The target is a CRM domain-containing protein from a Candidatus Pacearchaeota archaeon.

Target sequence: MTVQSEVKFQLGKNLVTPGAIKAIDNSLKTHKRVRISVLKAATRDRTELKKIAEEIKSKTEKKTEYRILGYTIILIKQ

Starting minibinder: PSLFEYFYLVALYLSEGRFEASMEALQEAYIAAVENEEDKEKMAKFVDEYNEAFGKYESQGDAEKLLEVFYYLYYKYFN

Predicted structure:
Amino acid sequence: MTVQSEVKFQLGKNLVTPGAIKAIDNSLKTHKRVRISVLKAATRDRTELKKIAEEIKSKTEKKTEYRILGYTIILIKQ
Amino acid sequence: PSLFEYFYLVALYLSEGRFEASMEALQEAYIAAVENEEDKEKMAKFVDEYNEAFGKYESQGDAEKLLEVFYYLYYKYFN
């Protein structure tokens, strides 16, 4: 079984849930980066995308930085 | 693959009208720049300026105009 170098998540209408945060934090234990695709049903507003990214960054235990590319948040463990 | 090879793929996918594939290639370019600590500041500026155009022209289905913006920003930051 090949170990993936990164993990991908999707966020739907419910956006940043406690379950999503837990899953992201668990993935950051073994991966340096996580890609989070924000589905069109959730938002197409880039200001809201930044708020979502800031919420994820603030709520995860691992220290991260992010950048938004299209409608994907790339989260990188520091 | 080098940063330059990912940029080639972005242009190729845009010339084929494949917005999602082009953005995936750009994400790889950004990740490569950050992980290799090469051109990461230029890449960050490129991406920040490109994002607005991507959203606009993807919604219009206008891959040709987005490709023009891509080349303009490439020249601006990576000439």

All structures and binding changes described here come from computer predictions, with nothing measured at the bench.

The first variant puts Q27->V, I31->V, E35->K and D48->N into the starting binder, our initial reference, and is predicted to bind far worse. In the reference, Q27 on helix 2 hydrogen bonds to the target's R35, T72 and L69 backbone while resting against L69, T72 and I74. Binder I31 lies against target R33 and I74, and the binder's E35 and D48 form salt bridges with target R33 and R67, respectively. Valine cannot make the side-chain hydrogen bonds of glutamine, and the variant also takes negative charge away from an arginine-rich surface. It has no reliable docked structure, and any of the mutations could be responsible.

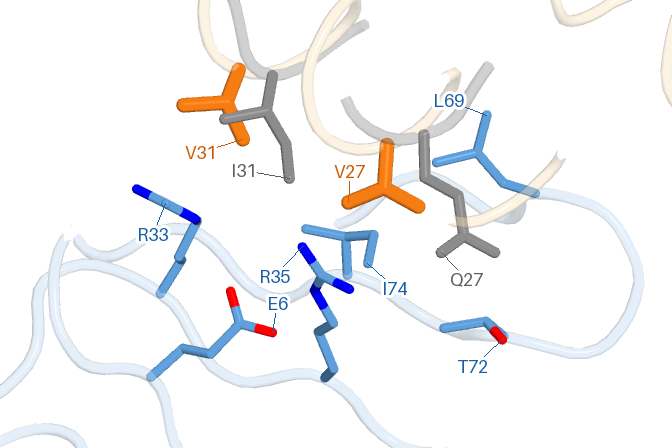
Q27->V and I31->V near target R33, R35, L69, T72 and I74, with old side chains in gray, new ones in orange and target residues in blue. Only one of the repeated predictions is pictured each time, with dashes for its possible hydrogen bonds; the discussion ignores those that don't recur across predictions.

With E35->M alone, predicted binding is essentially unchanged. This helix 2 position trades its salt bridge to target R33 for contact with target K32. Methionine is long and flexible enough to lie along the hydrocarbon part of a lysine, which may make up for the lost charge pair, or that pair may contribute little to begin with. The reference keeps E35.

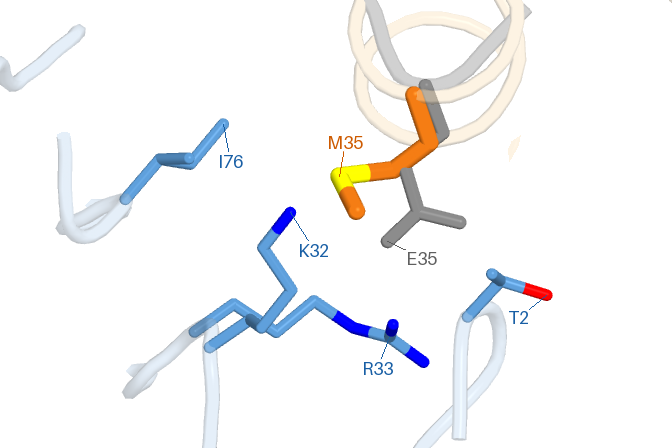
E35->M shown with target T2, K32, R33 and I76.

Combining M23->D, I31->T, G55->A and E58->P gives a variant that is predicted to bind much worse. Binder M23 normally covers target L69 and G70, so aspartate puts a charge where a nonpolar side chain sat, and threonine makes position 31 smaller and more polar beside target I74. On helix 3, G55 only grazes target R46 and Y71, while E58 pairs with target R44. Proline removes that charge and tends to disrupt helices. No binding mode emerges with any certainty, so these possible costs can't be separated.

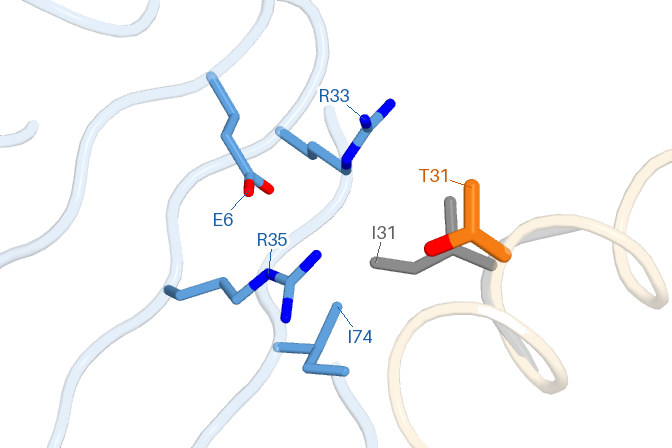
I31->T near target E6, R33, R35 and I74, with the variant superimposed on the earlier design's pose.

Next is E52->D on helix 3, and predicted binding is improved. The binder's glutamate has no lasting contact with the target, whereas the aspartate forms a salt bridge with R46, which sits on a target helix. The charge is the same, so the likely explanation is geometry: a side chain shorter by one methylene has less freedom and may hold its carboxylate in a better spot for the arginine. This variant becomes the reference.

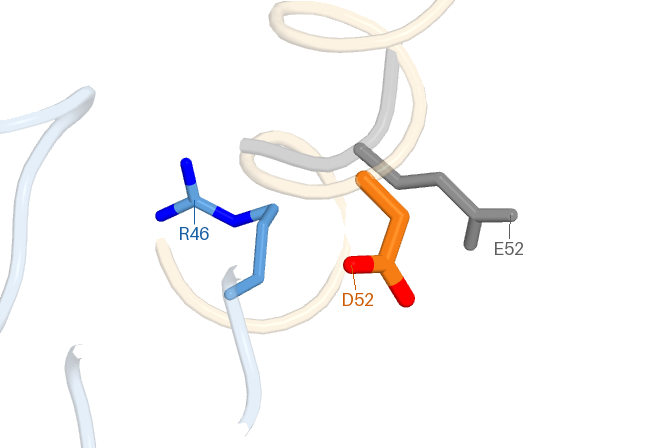
E52->D shown with target R46.

F54->W, also on helix 3, is predicted to bind worse. The binder's phenylalanine sits against both G70 and Y71 in a target loop, but the tryptophan keeps only the G70 contact. Binder N51 picks up a hydrogen bond involving backbone with target R46, apparently not enough to compensate. In this setting the larger ring seems to fit the loop less well, and the reference stays as it is.

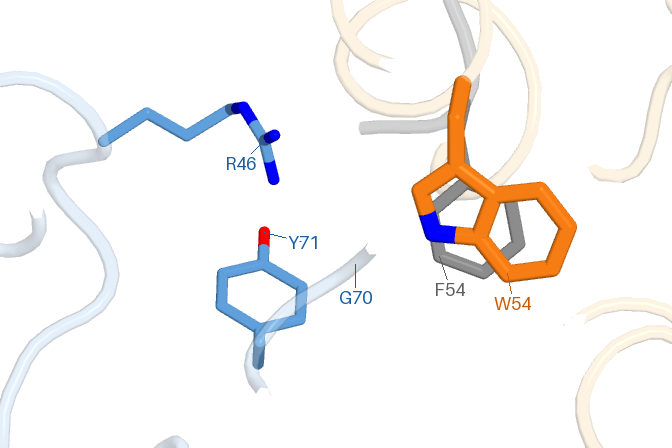
F54->W alongside target R46, G70 and Y71.

The following variant carries E28->D, F54->W, G55->D and E58->V, and it is predicted to bind better. On helix 2, the binder's E28 pairs with target R35 but also lies near target E6, a like charge. The shorter D28 keeps the salt bridge without that close approach. On helix 3, glycine 55 hardly reaches target Y71, whereas D55 leans on it, hydrogen bonds to it and forms a salt bridge with target R46. Binder D52 loses its own bridge to R46, so D55 effectively takes over that job. V58 gives up the pairing that E58 has with target K40 in this reference and finds no steady partner.

Notice that binder W54 now contacts both G70 and Y71 of the target. Tryptophan reduces predicted binding when introduced alone, so its fit may depend on its neighbors, or the other mutations may simply outweigh its cost. D55 is an appealing explanation for the gain, but no variant isolates it. All four mutations are carried into the new reference.

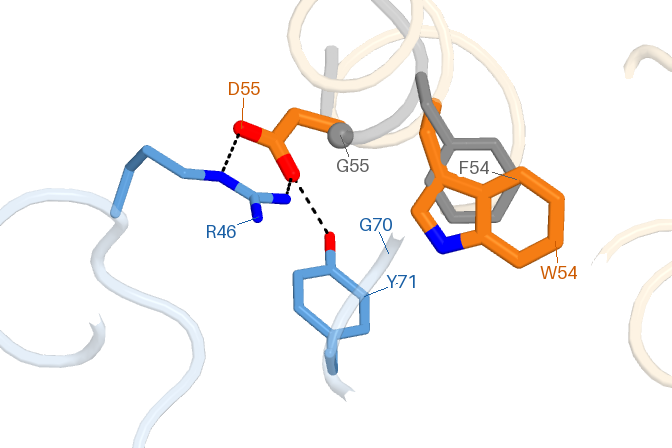
F54->W and G55->D with target R46, G70 and Y71.

With L26->I, Q27->E, Y30->E and W54->V together, predicted binding is sharply reduced. Binder L26 only brushes target L69, but the other positions are well engaged. Glutamate at 27 has the shape of glutamine without its hydrogen bond donor, which a backbone carbonyl would need. Binder Y30 hydrogen bonds to target R67 and lies against R67 and L69, and W54 covers the target's G70 and Y71, so both replacements remove aromatic surface. The variant can't be placed dependably, which suggests that adding acid near these arginines is no substitute for fit.

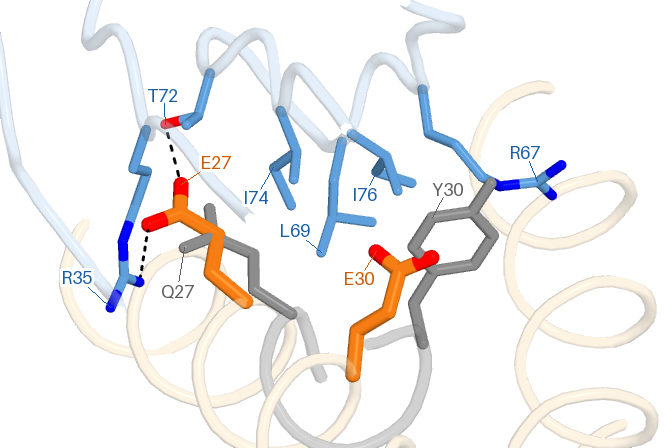
Q27->E and Y30->E near target R35, R67, L69, T72, I74 and I76.

V34->L on helix 2 reduces predicted binding. Both side chains touch target I76, but with leucine, binder I31 loses its contact with target I74 and binder E35 loses its salt bridge to target R33. The extra bulk probably props this end of the helix away from the target's strands. A mutation can keep its own contact and still cost its neighbors theirs, and valine stays.

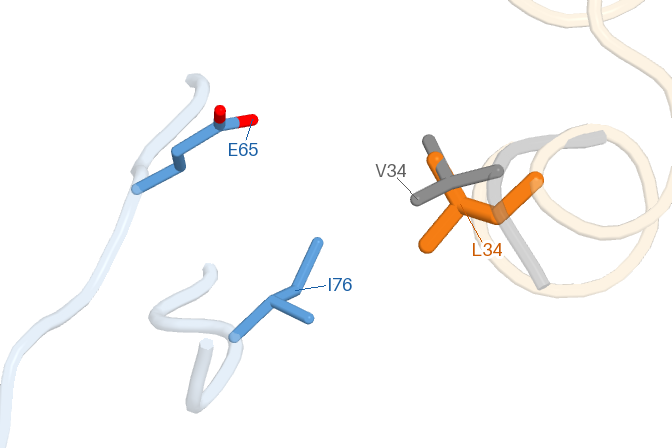
V34->L shown with target E65 and I76.

Predicted binding is about the same after E16->Q. This position is on binder helix 1, and neither residue interacts steadily with the target. Binder V47 does lose its contact with target R67, with no evident consequence. The mutation is not kept.

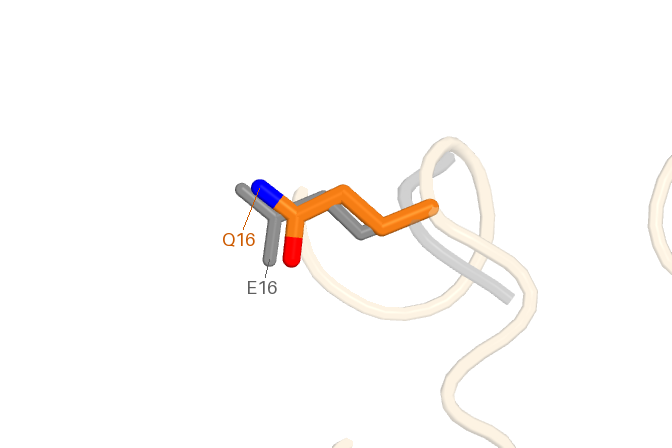
E16->Q, with no target residue close enough to be drawn.

A variant with M23->D, Q27->T, D28->M and A44->K is predicted to bind far worse. It again puts a charge on the binder position that covers target L69 and G70, and threonine is probably too short to reproduce the hydrogen bonds of Q27. Methionine at 28 can't form the salt bridge with target R35. On helix 3, binder A44 sits against target R67, where a lysine would bring both bulk and a like charge. These are all plausible costs, but there is no trustworthy complex in which to check them.

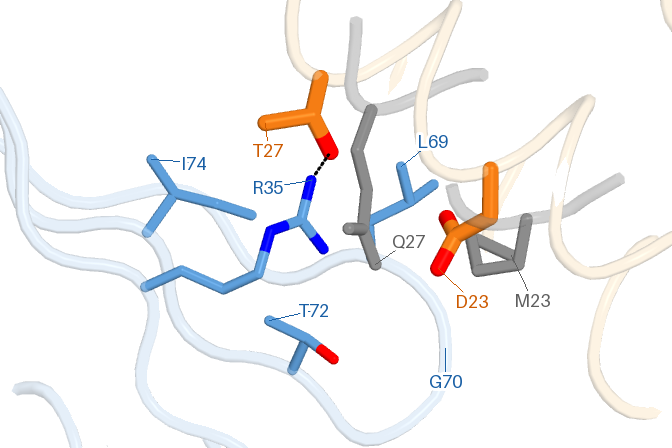
Q27->T and M23->D near target R35, L69, G70, T72 and I74.

For E24->K, D28->L, Y30->D and N51->S, predicted binding is also greatly reduced. Binder E24 is at the fringe of target R35 and D28 pairs with it, so the first two mutations turn an acidic patch facing that arginine into a positive one. Aspartate at 30 removes the ring from target R67 and L69. Binder N51 rests on target R46 and hydrogen bonds to the backbone of target I68 and G70, which serine may be too short to reach. The docking is again too uncertain to say which loss matters most.

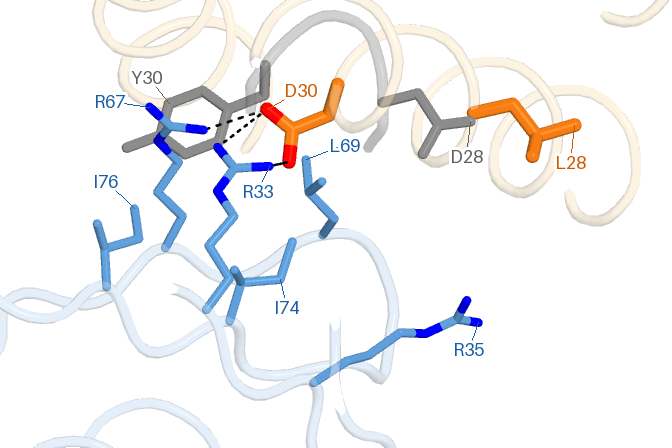
Y30->D and D28->L near target R33, R35, R67, L69, I74 and I76.

Y30->G by itself is predicted to bind much worse. Removing the side chain takes away the hydrogen bond to target R67 and the cover over R67 and L69, and no convincing complex remains. Since this is a single mutation, it ties the loss to binder position 30. Glycine also destabilizes helices, though, so some of the damage may be to helix 2 itself.

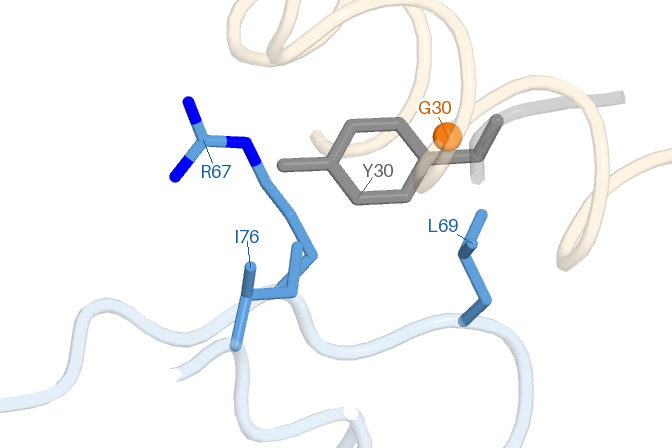
Y30->G shown with target R67, L69 and I76.

E41->K on helix 3 is predicted to bind worse. Neither residue has a steady target contact, yet the interface shifts. Binder K40 gains a salt bridge with target E65, while binder D28 comes close to the like-charged target E6. Binder W54 comes off target G70 and Y71, and D55 no longer rests on Y71. Those losses could explain the result, perhaps because the charge reversal nudges the whole binder against this largely basic surface. The reference keeps E41.

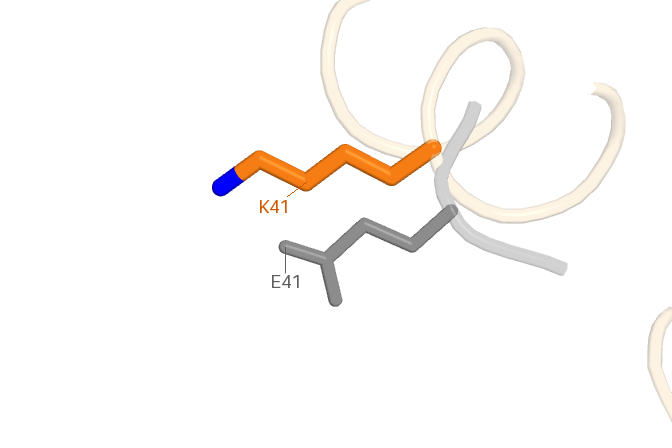
E41->K, with no target residue near enough to appear.

N79->Q leaves predicted binding practically unchanged. This is the binder's C-terminal residue, in a loop, and neither amide engages the target. It is not carried forward.

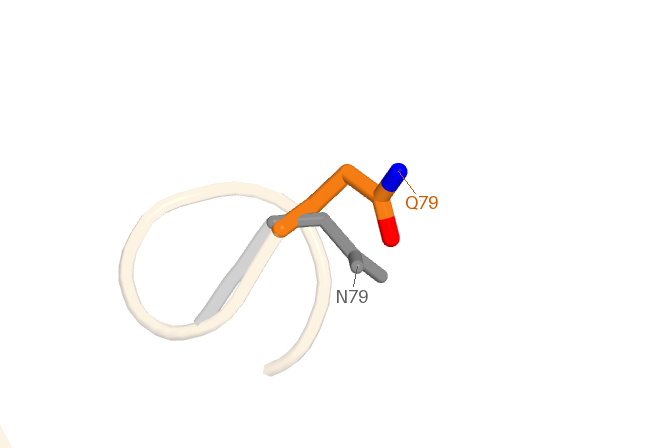
N79->Q, with no target residue within drawing distance.

With F7->L on helix 1, predicted binding is reduced. Neither side chain makes steady contact with the target, and the only difference at the interface is that binder D55 stops resting against target Y71. The contacts don't really explain this one, although a smaller residue could alter how the binder's helices sit together. F7 is retained.

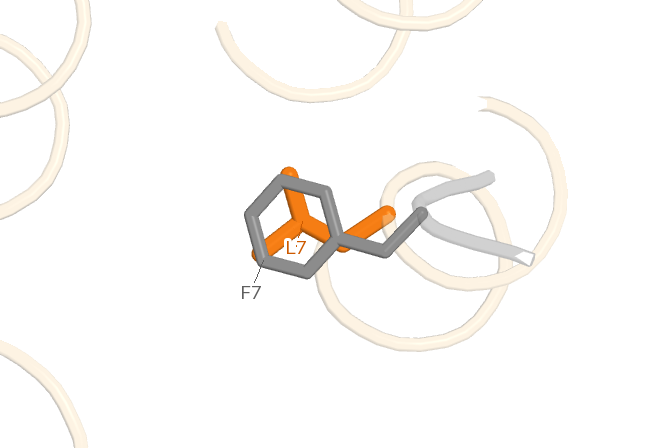
F7->L, with no target residue close enough to be shown.

The single mutation N51->V is predicted to bind far worse. The binder's asparagine hydrogen bonds to the backbone of target I68 and G70 and lies against target R46, whereas valine only skims target I68 and L69. The effect spreads: binder W54 loses target G70 and Y71, binder Q27 loses its hydrogen bond to target R35, and binder D28 moves near target E6. Valine is similar in size to asparagine but has nothing to offer polar backbone groups, so the amide probably holds helix 3 in register with the target.

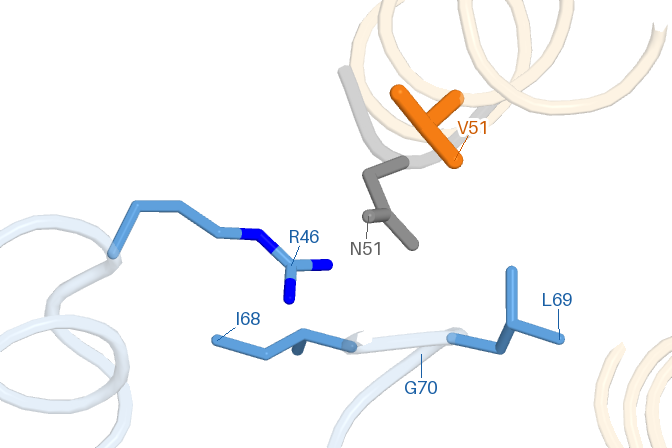
N51->V shown with target R46, I68, L69 and G70.

E24->D, Y30->F, V47->I and D55->N together cause a large drop in predicted binding. Each looks conservative, and binder position 24 is only marginally involved with target R35. But phenylalanine lacks the hydroxyl that Y30 offers target R67, isoleucine adds bulk where V47 meets target R67 and L69, and asparagine can't form the salt bridge of D55 with target R46. The variant has no well-defined placement, so one of these losses may dominate or several may add up.

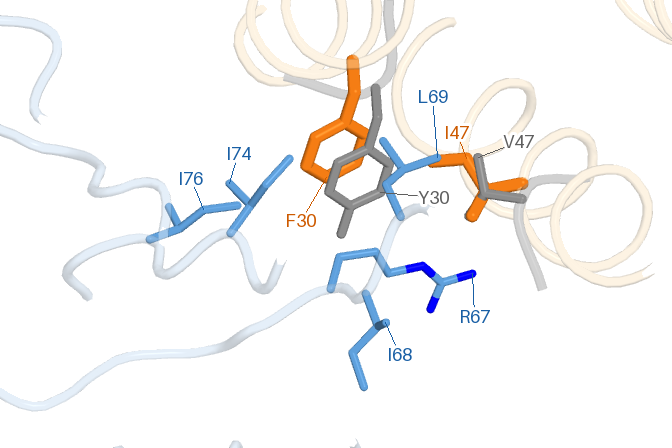
Y30->F and V47->I near target R67, I68, L69, I74 and I76.

A variant with E24->D, Q27->D, E35->D and V47->A is predicted to bind much worse. Every mutation shortens a binder side chain. Aspartate at 27 has neither the reach nor the donor group that glutamine brings to target R35, T72 and the L69 backbone. D35 may fall short of target R33, and alanine leaves less to fill the space by target R67 and L69. Since E35->M is tolerated, losing the R33 bridge seems an unlikely cause on its own, but no credible docked structure is available to settle it.

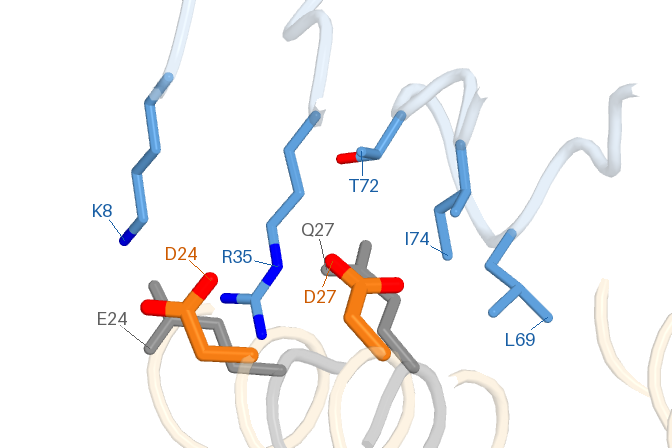
Q27->D and E24->D near target K8, R35, L69, T72 and I74.

The best design overall is the reference carrying E28->D, E52->D, F54->W, G55->D and E58->V. It is predicted to bind far better than the starting binder, and its interface is modelled with confidence.

Final sequence: PSLFEYFYLVALYLSEGRFEASMEALQDAYIAAVENEEDKEKMAKFVDEYNDAWDKYVSQGDAEKLLEVFYYLYYKYFN

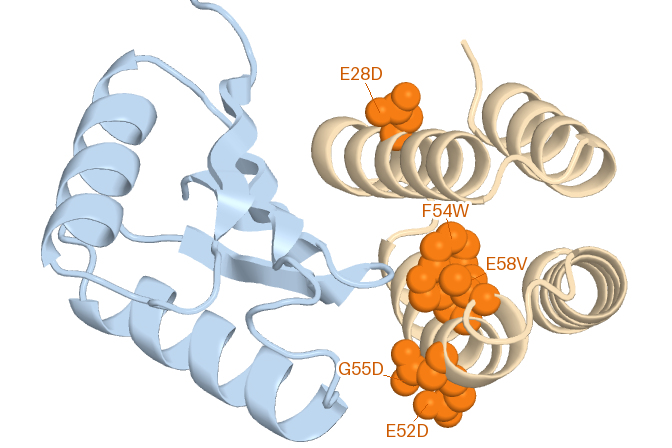
The whole final complex, with the target in pale blue, the binder in pale orange and the side chains that differ from the start as orange spheres.

The predictions favor a binder that uses helices 2 and 3 to cover the target's L69, I74 and I76 and the G70-Y71 loop, with acids placed at the surrounding arginines. The clearest requirements are tyrosine at binder position 30, against target R67 and L69, and asparagine at 51, bonding to the target backbone. Glutamine at 27 also looks central, although it is only ever replaced along with other residues. The nonpolar contacts come from binder M23, I31, V34, A44 and V47, with valine preferred over leucine at 34. An aromatic ring at 54 covers the target loop, with tryptophan appearing in an improved design only in company with D28, D55 and V58.

For charge, the predictions favor a binder aspartate that reaches target R46, from position 52 or 55. The best design also pairs D28 with target R35 while staying clear of target E6, and D48 with target R67. Position 35 accepts glutamate or methionine. Things to avoid are stripping the side chain from 30, making 51 nonpolar, adding bulk at 34 and probably putting charges on 23, 27 or 30. Positions away from the interface need care too: E16->Q and N79->Q make no real difference, but F7->L and E41->K both reduce predicted binding.